The target is the FAD-binding FR-type domain of NADH-cytochrome b5 reductase 1 from Lodderomyces elongisporus.

Target sequence: DKFQKFPLISKTQVSHNSAIYRFGLPNPTDTLNLPIGQHISIGTIIDGKEVVRSYTPISLGDQQGHFDLLIKTYENGNISRHVAEKQVGDFVEIRGPKGFFTYT

Starting nanobody, numbered sequentially along the chain: QVQLVESGGGLVQAGGSLRLSCAASRRITYRDIIAWFRQAPGKEREFVAKIIIRGDTATYGDSVKGRFTISRDKGKNTVYLQMDSLKPEDTAVYYCAAKDLFDRRLGEGGYKYWGQGTQVTVSS

Backbone model:
Amino acid sequence: DKFQKFPLISKTQVSHNSAIYRFGLPNPTDTLNLPIGQHISIGTIIDGKEVVRSYTPISLGDQQGHFDLLIKTYENGNISRHVAEKQVGDFVEIRGPKGFFTYT
Amino acid sequence: QVQLVESGGGLVQAGGSLRLSCAASRRITYRDIIAWFRQAPGKEREFVAKIIIRGDTATYGDSVKGRFTISRDKGKNTVYLQMDSLKPEDTAVYYCAAKDLFDRRLGEGGYKYWGQGTQVTVSS
């Protein structure tokens, strides 16, 4: 599926190198259509090449208005550093299985 | 669409304080990001502070951290910038800007709506 942009709406540090990143959905009642056991992927371009890493949201499947990722940041981790450098209000490019979310 | 009007600028001595206001023409909602920028003569426009209404989360530029505070009054369509410990280097025209948190067409740091600006002058 195609990458879509989701805004980072909060970041909660849970250890020296791990944080919960909360991403907003446009309507307060929106949910992801992501079955249990499925994952989503964060992607970006580094040195002209697409880099992608998959994550399973830690939020419950019926969570409305947002979804959460727990990400450990590694010194040499391309995606984890990319996300750690984002400010609240910035977009992160995320994809999942076909139909996991459709912007209206 | 939204119109933004800044007020509260003026002349103040170094070390002093000012409170800027940004009045919006409609209710500020959870989809809004409201920001302050400033531009001194001959310089590029500089990010000062932003507030993401969803969660009331504030972010500050490095040059103003610890001295400026952005806030909002939930009963009003107004965002404030409290500026303490002012320095001559803070002299600029200050602009309020707004965007929709979910406007995926804007680049990072891009804002759709801008006020006309208010002058802040800090004398030594």

All structures here are computed, and every binding outcome is a prediction drawn from a modeled interface, not a measurement.

## Trial 1

What happens when the starting nanobody, the first parent, receives aspartate in place of Tyr30 (CDR1), tyrosine in place of Thr57 (CDR2) and valine in place of Leu101 (CDR3)?

Result: A large predicted loss, so the parent stays. In the parent, Tyr30 hydrogen-bonds to the backbone of target Pro26 and rests against target Pro28, while Thr57 meets target Val88 and Leu101 meets target Pro7. The variant cannot be placed reliably on the target, and the blame cannot be assigned to any one edit.

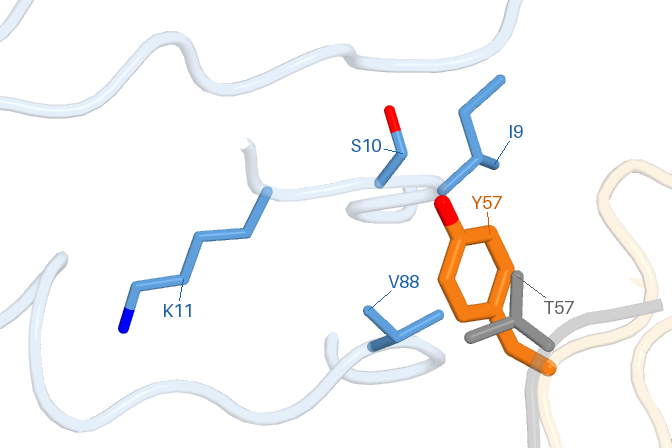
Tyrosine in place of binder Thr57 near target Ile9, Ser10, Lys11 and Val88, with the old side chain gray, the new one orange and target residues blue. In every panel, a dashed line is a polar contact in that particular model; the text follows the consensus of the predictions, so the two can differ.

## Trial 2

How does the binder fare with isoleucine in place of Arg54, in CDR2?

Result: The edit is predicted to be neutral and is not kept. Arg54 lies against target Ile9 and Gly65 and hydrogen-bonds to the backbone of target Leu25 and Gly65. Isoleucine retains only the Ile9 contact, which suggests that nonpolar contact here can make up for the missing bonds, or that they contribute little.

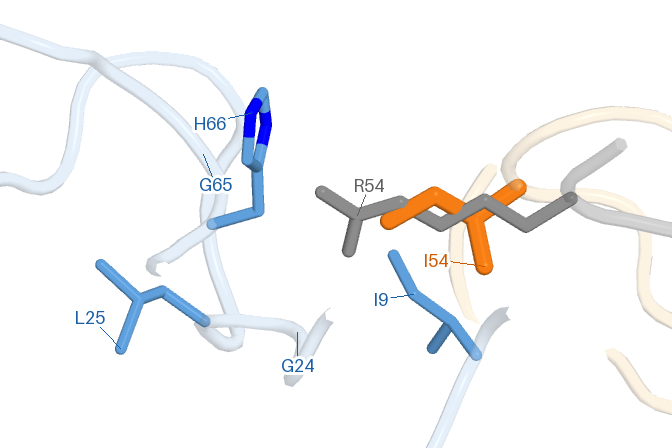
Isoleucine in place of binder Arg54, with target Ile9, Leu25 and Gly65.

## Trial 3

What is the effect of serine in place of Gly55, in CDR2?

Result: A predicted gain, and this variant becomes the parent. Glycine makes no lasting contact, whereas serine touches target Ile9 and hydrogen-bonds to its backbone. Binder Ile52 and Thr57 now engage Ile9 too, and Arg54 bonds to the backbone of target Pro26. The small hydroxyl side chain probably helps seat the loop against the target's strand. The gain comes even though binder Glu108 loses its salt bridge to target Lys86, along with its close approach to the like-charged target Asp90.

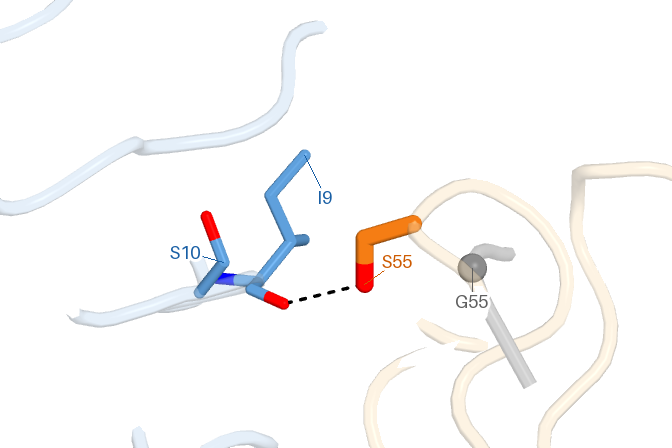
Serine in place of binder Gly55, with target Ile9 and Ser10.

## Trial 4

What follows from tyrosine in place of Leu101, in CDR3?

Result: The edit is computed to be strongly unfavorable and is dropped. Leucine sits against target Pro7 and Ile9, a nonpolar patch well suited to an aliphatic side chain. With tyrosine, no dependable complex emerges. A rigid ring with a polar tip may fit this patch poorly.

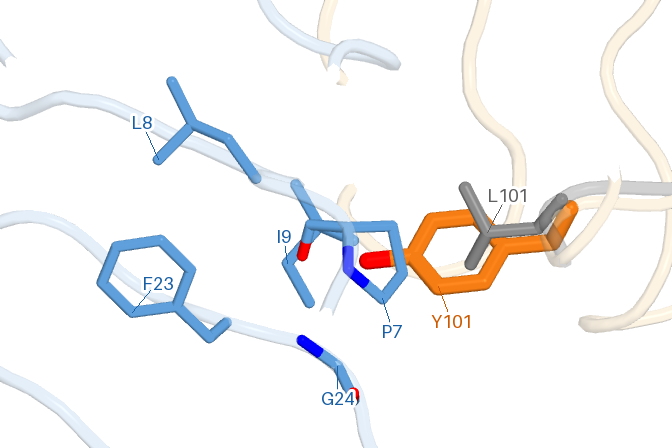
Tyrosine in place of binder Leu101, laid onto the parent's pose, with target Pro7, Leu8 and Ile9.

## Trial 5

How does tyrosine in place of Ile52, in CDR2, affect the design?

Result: It is predicted to be strongly deleterious, and the parent stands. Ile52 makes hydrophobic contact with both Ile9 and Val88 of the target. The variant's position on the target is uncertain, so its contacts cannot be read, but the larger ring plausibly crowds this space.

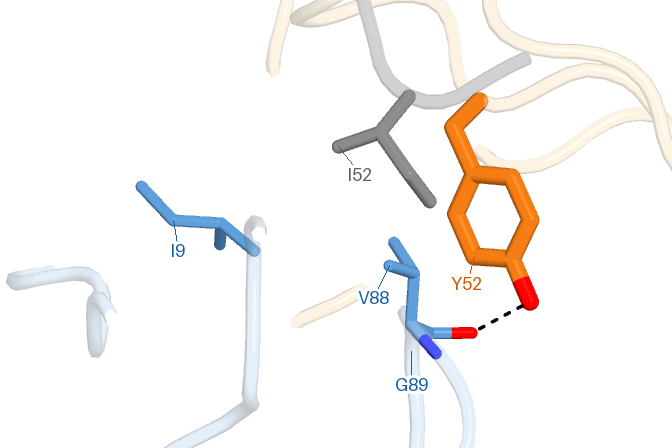
Tyrosine in place of binder Ile52, with target Ile9, Val88 and Gly89.

## Trial 6

What does valine in place of Tyr30, in CDR1, do?

Result: The prediction is neutral, leaving the parent unchanged. The tyrosine ring leans on target Pro28, which the shorter valine only grazes. That ring contact therefore seems to add little.

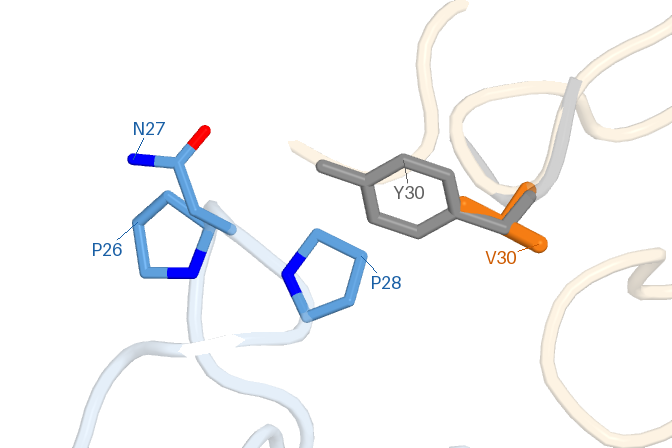
Valine in place of binder Tyr30, with target Pro26, Asn27 and Pro28.

## Trial 7

What comes of proline in place of Leu101, in CDR3?

Result: A large predicted loss, and the edit is discarded. Leucine's contacts with target Pro7 and Ile9 give way to a complex that cannot be modeled with confidence. Proline is nonpolar, but it has less reach and constrains the backbone, and either could disturb the fit.

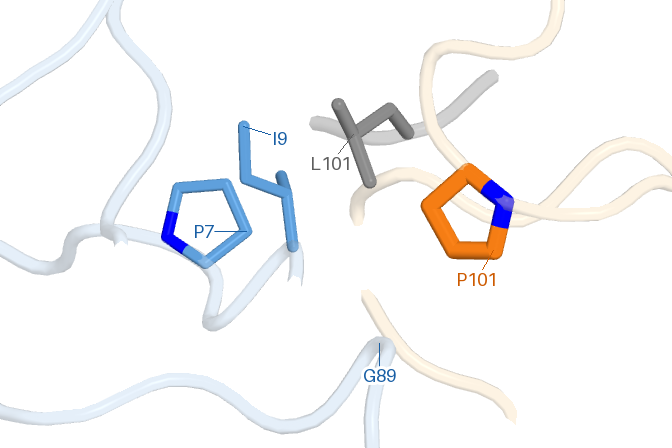
Proline in place of binder Leu101, with target Pro7, Ile9 and Gly89.

## Trial 8

How does the binder respond to arginine in place of Lys50 and leucine in place of Thr59, both in CDR2, with isoleucine in place of Leu101 in CDR3?

Result: The set is computed to be strongly unfavorable and is not kept. In the parent, Lys50 hydrogen-bonds to the backbone of target Val88, Thr59 brushes that residue, and Leu101 covers target Pro7 and Ile9. The variant has no trustworthy placement. Isoleucine branches nearer the backbone than leucine and might fit differently, but the other edits could also be responsible.

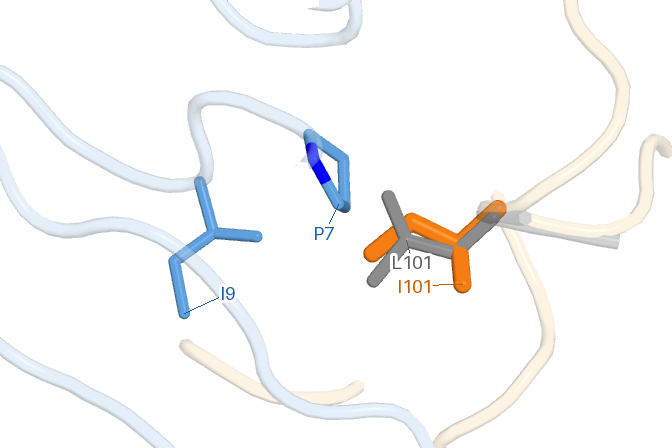
Isoleucine in place of binder Leu101, with target Pro7 and Ile9.

## Trial 9

What happens with serine in place of Thr57, in CDR2?

Result: The edit is predicted to be beneficial and joins Ser55 in the parent. Like threonine, serine hydrogen-bonds to the backbone of target Ile9 and touches target Val88. Nearby, binder Thr59 gains a contact with target Gln87. Shedding a methyl group while keeping the hydroxyl may let the loop settle more comfortably, though the unchanged contacts at position 57 do not explain the gain.

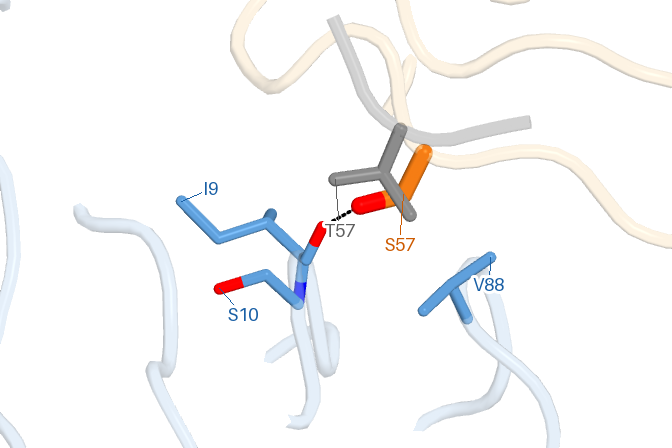
Serine in place of binder Thr57, with target Ile9, Ser10 and Val88.

## Trial 10

What is the combined effect of leucine in place of Ile33 (CDR1), proline in place of Arg54 (CDR2) and methionine in place of Leu101 (CDR3)?

Result: A predicted loss, so the parent is retained. Leu33 meets target Gly89 more fully than isoleucine does, and Met101 reaches Gly89 while preserving the contacts with target Pro7 and Ile9. Pro54, however, gives up arginine's contact with Ile9 and its bonds to the backbone of target Leu25 and Gly65. That is a plausible source of the loss, although the proline is not tested alone.

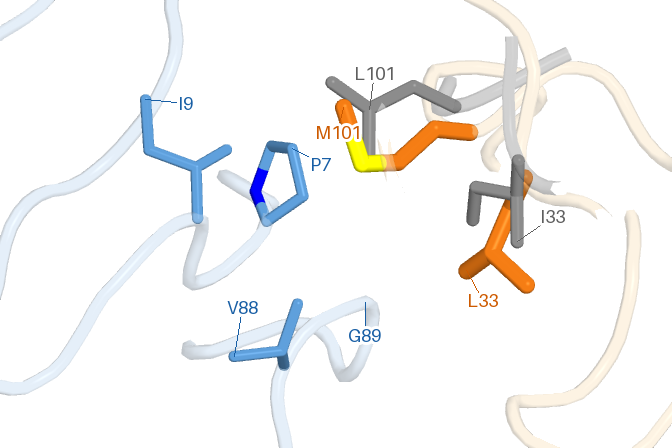
Methionine in place of binder Leu101 and leucine in place of binder Ile33, with target Pro7, Ile9, Val88 and Gly89.

## Trial 11

How does the design fare with glutamine in place of Ser55, in CDR2?

Result: The edit is computed to be unfavorable, and Ser55 stays. Glutamine still touches target Ile9 but lacks serine's hydrogen bond to its backbone. Binder Ser57 loses its own bond there and its contact with target Val88, and binder Ile52 loses Ile9. The longer side chain probably holds the loop away from the strand. The salt bridge from binder Glu108 to target Lys86 returns without rescuing the design.

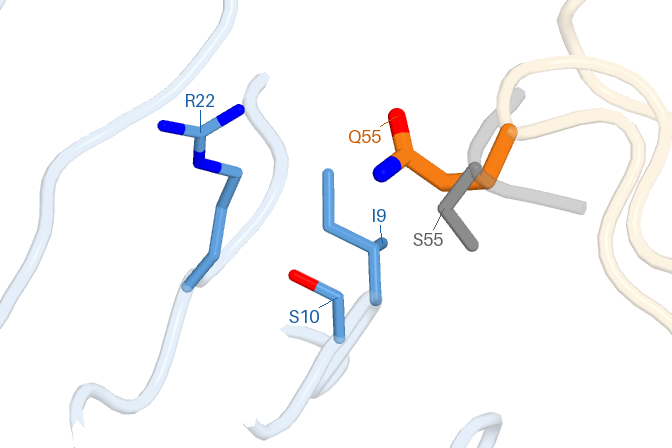
Glutamine in place of binder Ser55, with target Ile9, Ser10 and Arg22.

## Trial 12

What follows when CDR3 takes tyrosine in place of Phe102, leucine in place of Asp103 and phenylalanine in place of Arg104?

Result: The combination is predicted to be strongly deleterious and is dropped. Phe102 lies against target Pro7, Gly24, Leu25, Pro26 and Tyr103; tyrosine occupies the same site but meets Gly24 and Leu25 through backbone hydrogen bonds. Leu103 loses aspartate's faint touch on target Phe91. Phe104 keeps arginine's contacts with target Lys5 and Phe91 and adds Phe6 and Pro7. These contacts do not account for so large a loss.

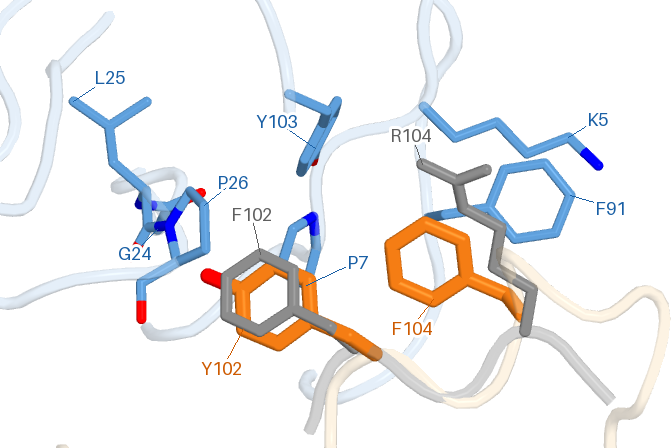
Tyrosine in place of binder Phe102 and phenylalanine in place of binder Arg104, with target Lys5, Pro7, Gly24, Leu25, Pro26 and Phe91.

## Trial 13

What does leucine in place of Ile52, in CDR2, do?

Result: It is computed to be neutral, and the parent is unchanged. Leucine keeps isoleucine's contacts with target Ile9 and Val88 and extends to Gly89, while other contacts come and go, including that of binder Leu101 with Ile9, which is lost. Set beside the tyrosine of trial 5, this suggests that the site accepts either branching pattern in an aliphatic side chain of this size.

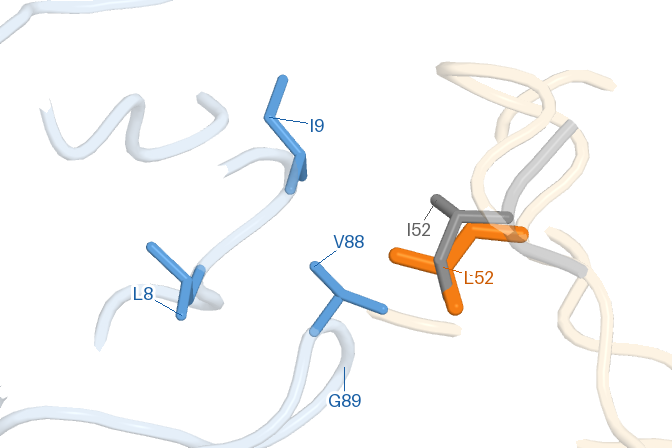
Leucine in place of binder Ile52, with target Ile9, Val88 and Gly89.

## Trial 14

What comes of lysine in place of Arg54 and aspartate in place of Ala58, both in CDR2, with tyrosine in place of Phe102 in CDR3?

Result: A large predicted loss, and none of the edits is kept. Lys54 reproduces arginine's contacts with target Ile9, Leu25 and Gly65, while Asp58 loses alanine's slight contact with target Val88. Tyr102 bonds to the backbone of target Leu25 but no longer meets target Tyr103. It also appears in trial 12, so burying its hydroxyl may be costly, but neither trial isolates it.

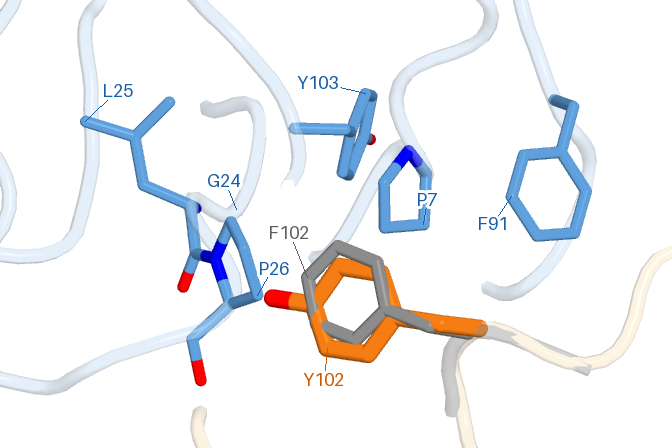
Tyrosine in place of binder Phe102, with target Pro7, Gly24, Leu25, Pro26 and Tyr103.

## Trial 15

How does the binder respond to threonine in place of Arg31 and valine in place of Ile33, both in CDR1, with phenylalanine in place of Leu101 in CDR3?

Result: The set is computed to be strongly unfavorable, so the parent remains. No reliable complex is found. In the parent, Arg31 and Ile33 only skim target Pro26 and Gly89, respectively, whereas Leu101 sits firmly against target Pro7 and Ile9. That and trial 4 make the aromatic ring the likeliest cause, though this is an inference.

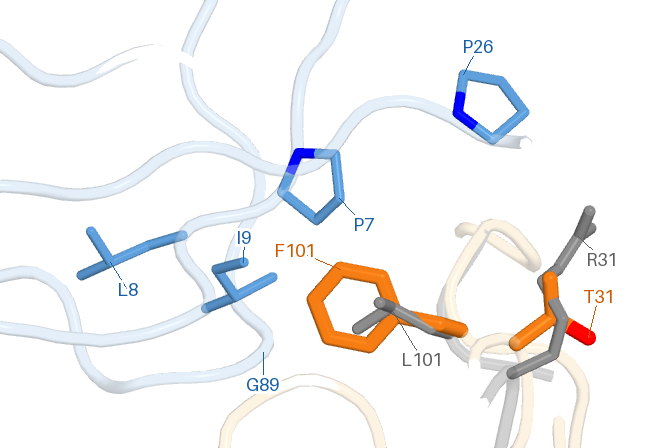
Phenylalanine in place of binder Leu101 and threonine in place of binder Arg31, with target Pro7, Ile9 and Pro26.

## Trial 16

What is the effect of phenylalanine in place of Tyr30, in CDR1?

Result: The edit is predicted to be neutral and is not adopted. Either ring rests on target Pro28, so the tyrosine hydroxyl appears dispensable in this parent.

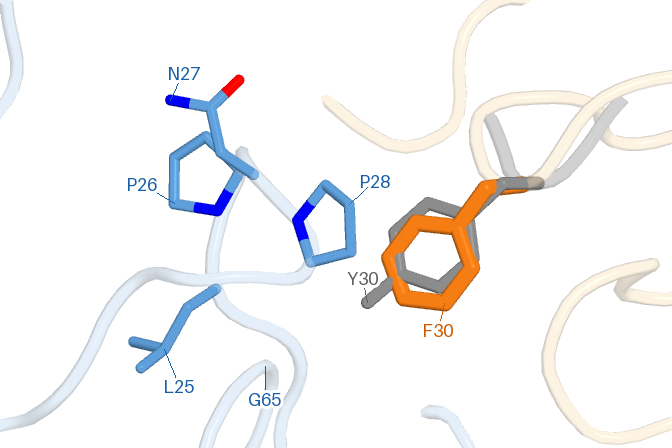
Phenylalanine in place of binder Tyr30, with target Pro26, Asn27 and Pro28.

## Trial 17

What happens with alanine in place of Leu101, in CDR3?

Result: A large predicted loss, and Leu101 stays. The variant cannot be positioned with confidence, and a methyl group is probably too short to cover target Pro7 and Ile9 as leucine does. With tyrosine and proline also deleterious alone, this site seems to demand a particular size and shape.

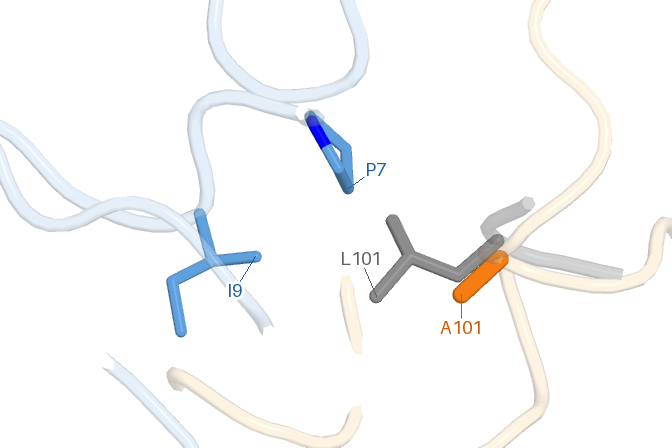
Alanine in place of binder Leu101, laid onto the parent's pose, with target Pro7 and Ile9.

## Trial 18

What follows from arginine in place of Tyr30 in CDR1, with leucine in place of Ile52 and isoleucine in place of Arg54 in CDR2?

Result: The combination is predicted to be beneficial and becomes the parent. Arg30 keeps tyrosine's contact with target Pro28 and adds hydrogen bonds to the backbone of target Leu25, Pro26, Asn27 and Gly65; its long, donor-rich side chain suits exposed loop carbonyls. Ile54 stays against target Ile9 but gives up the Leu25 and Gly65 bonds, which Arg30 in effect inherits. Leu52 adds target Gly89 to its Ile9 and Val88 contacts. Each CDR2 edit is neutral alone, which points toward Arg30, but the gain may depend on the combination.

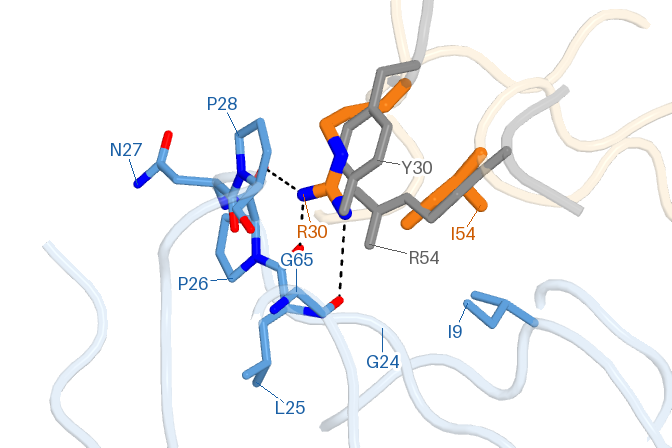
Arginine in place of binder Tyr30 and isoleucine in place of binder Arg54, with target Ile9, Leu25, Pro26, Asn27, Pro28 and Gly65.

## Trial 19

How does leucine in place of Ile33, in CDR1, affect the design?

Result: It is computed to be neutral, and the parent stands. Both side chains make only glancing contact with target Gly89, so this position seems peripheral. New contacts from binder Lys50 to target Gln87 and from binder Leu101 to Gly89 bring no clear benefit.

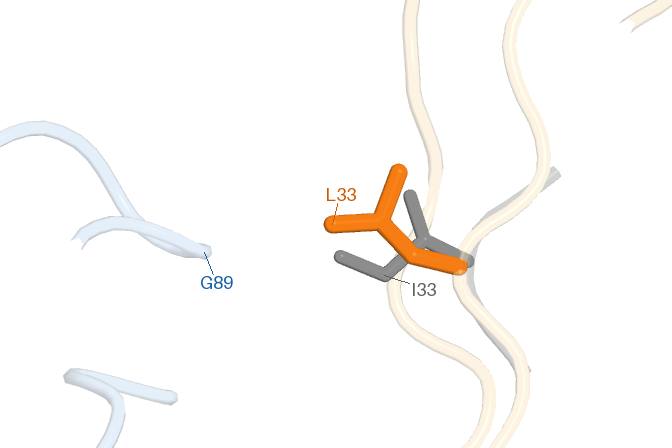
Leucine in place of binder Ile33, with target Gly89.

## What the target wants

The best design is that of trial 18, carrying Arg30, Leu52, Ile54, Ser55 and Ser57. It shows a large predicted gain over the start and a confidently modeled interface.

Final sequence: QVQLVESGGGLVQAGGSLRLSCAASRRITRRDIIAWFRQAPGKEREFVAKILIISDSATYGDSVKGRFTISRDKGKNTVYLQMDSLKPEDTAVYYCAAKDLFDRRLGEGGYKYWGQGTQVTVSS

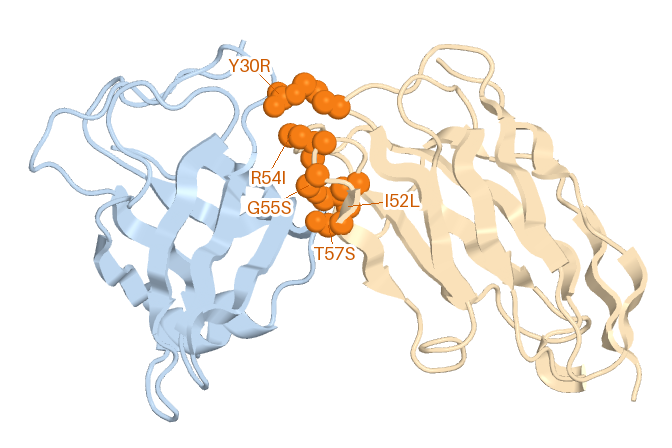
The whole final complex, with the target pale blue, the binder pale orange and the side chains that differ from the start as orange spheres.

The predictions favor nonpolar cover for the target's Pro7, Ile9 and Val88. Binder Leu101, against Pro7, appears especially sensitive, since every variant that replaces it fares worse. Position 52 takes leucine or isoleucine, and position 54 can meet Ile9 with isoleucine. Binder Phe102 spans target Pro7 and Gly24 to Pro26, while binder Arg104 lies against target Lys5, Phe91 and Tyr103.

They also favor hydrogen bonds to the target's backbone: small serines at binder positions 55 and 57 for Ile9, and arginine at position 30, alongside Leu52 and Ile54, for Leu25 to Asn27 and Gly65. Binder Lys50 bonds to the backbone of target Val88 in both the starting and final designs. The salt bridge from binder Glu108 to target Lys86 is also present in both, but does not track the outcomes.

The predictions argue against tyrosine at binder positions 52 and 101, proline or alanine at 101, and glutamine at 55. Proline at 54 and tyrosine at 102 are suspect too, though they are seen only alongside other edits.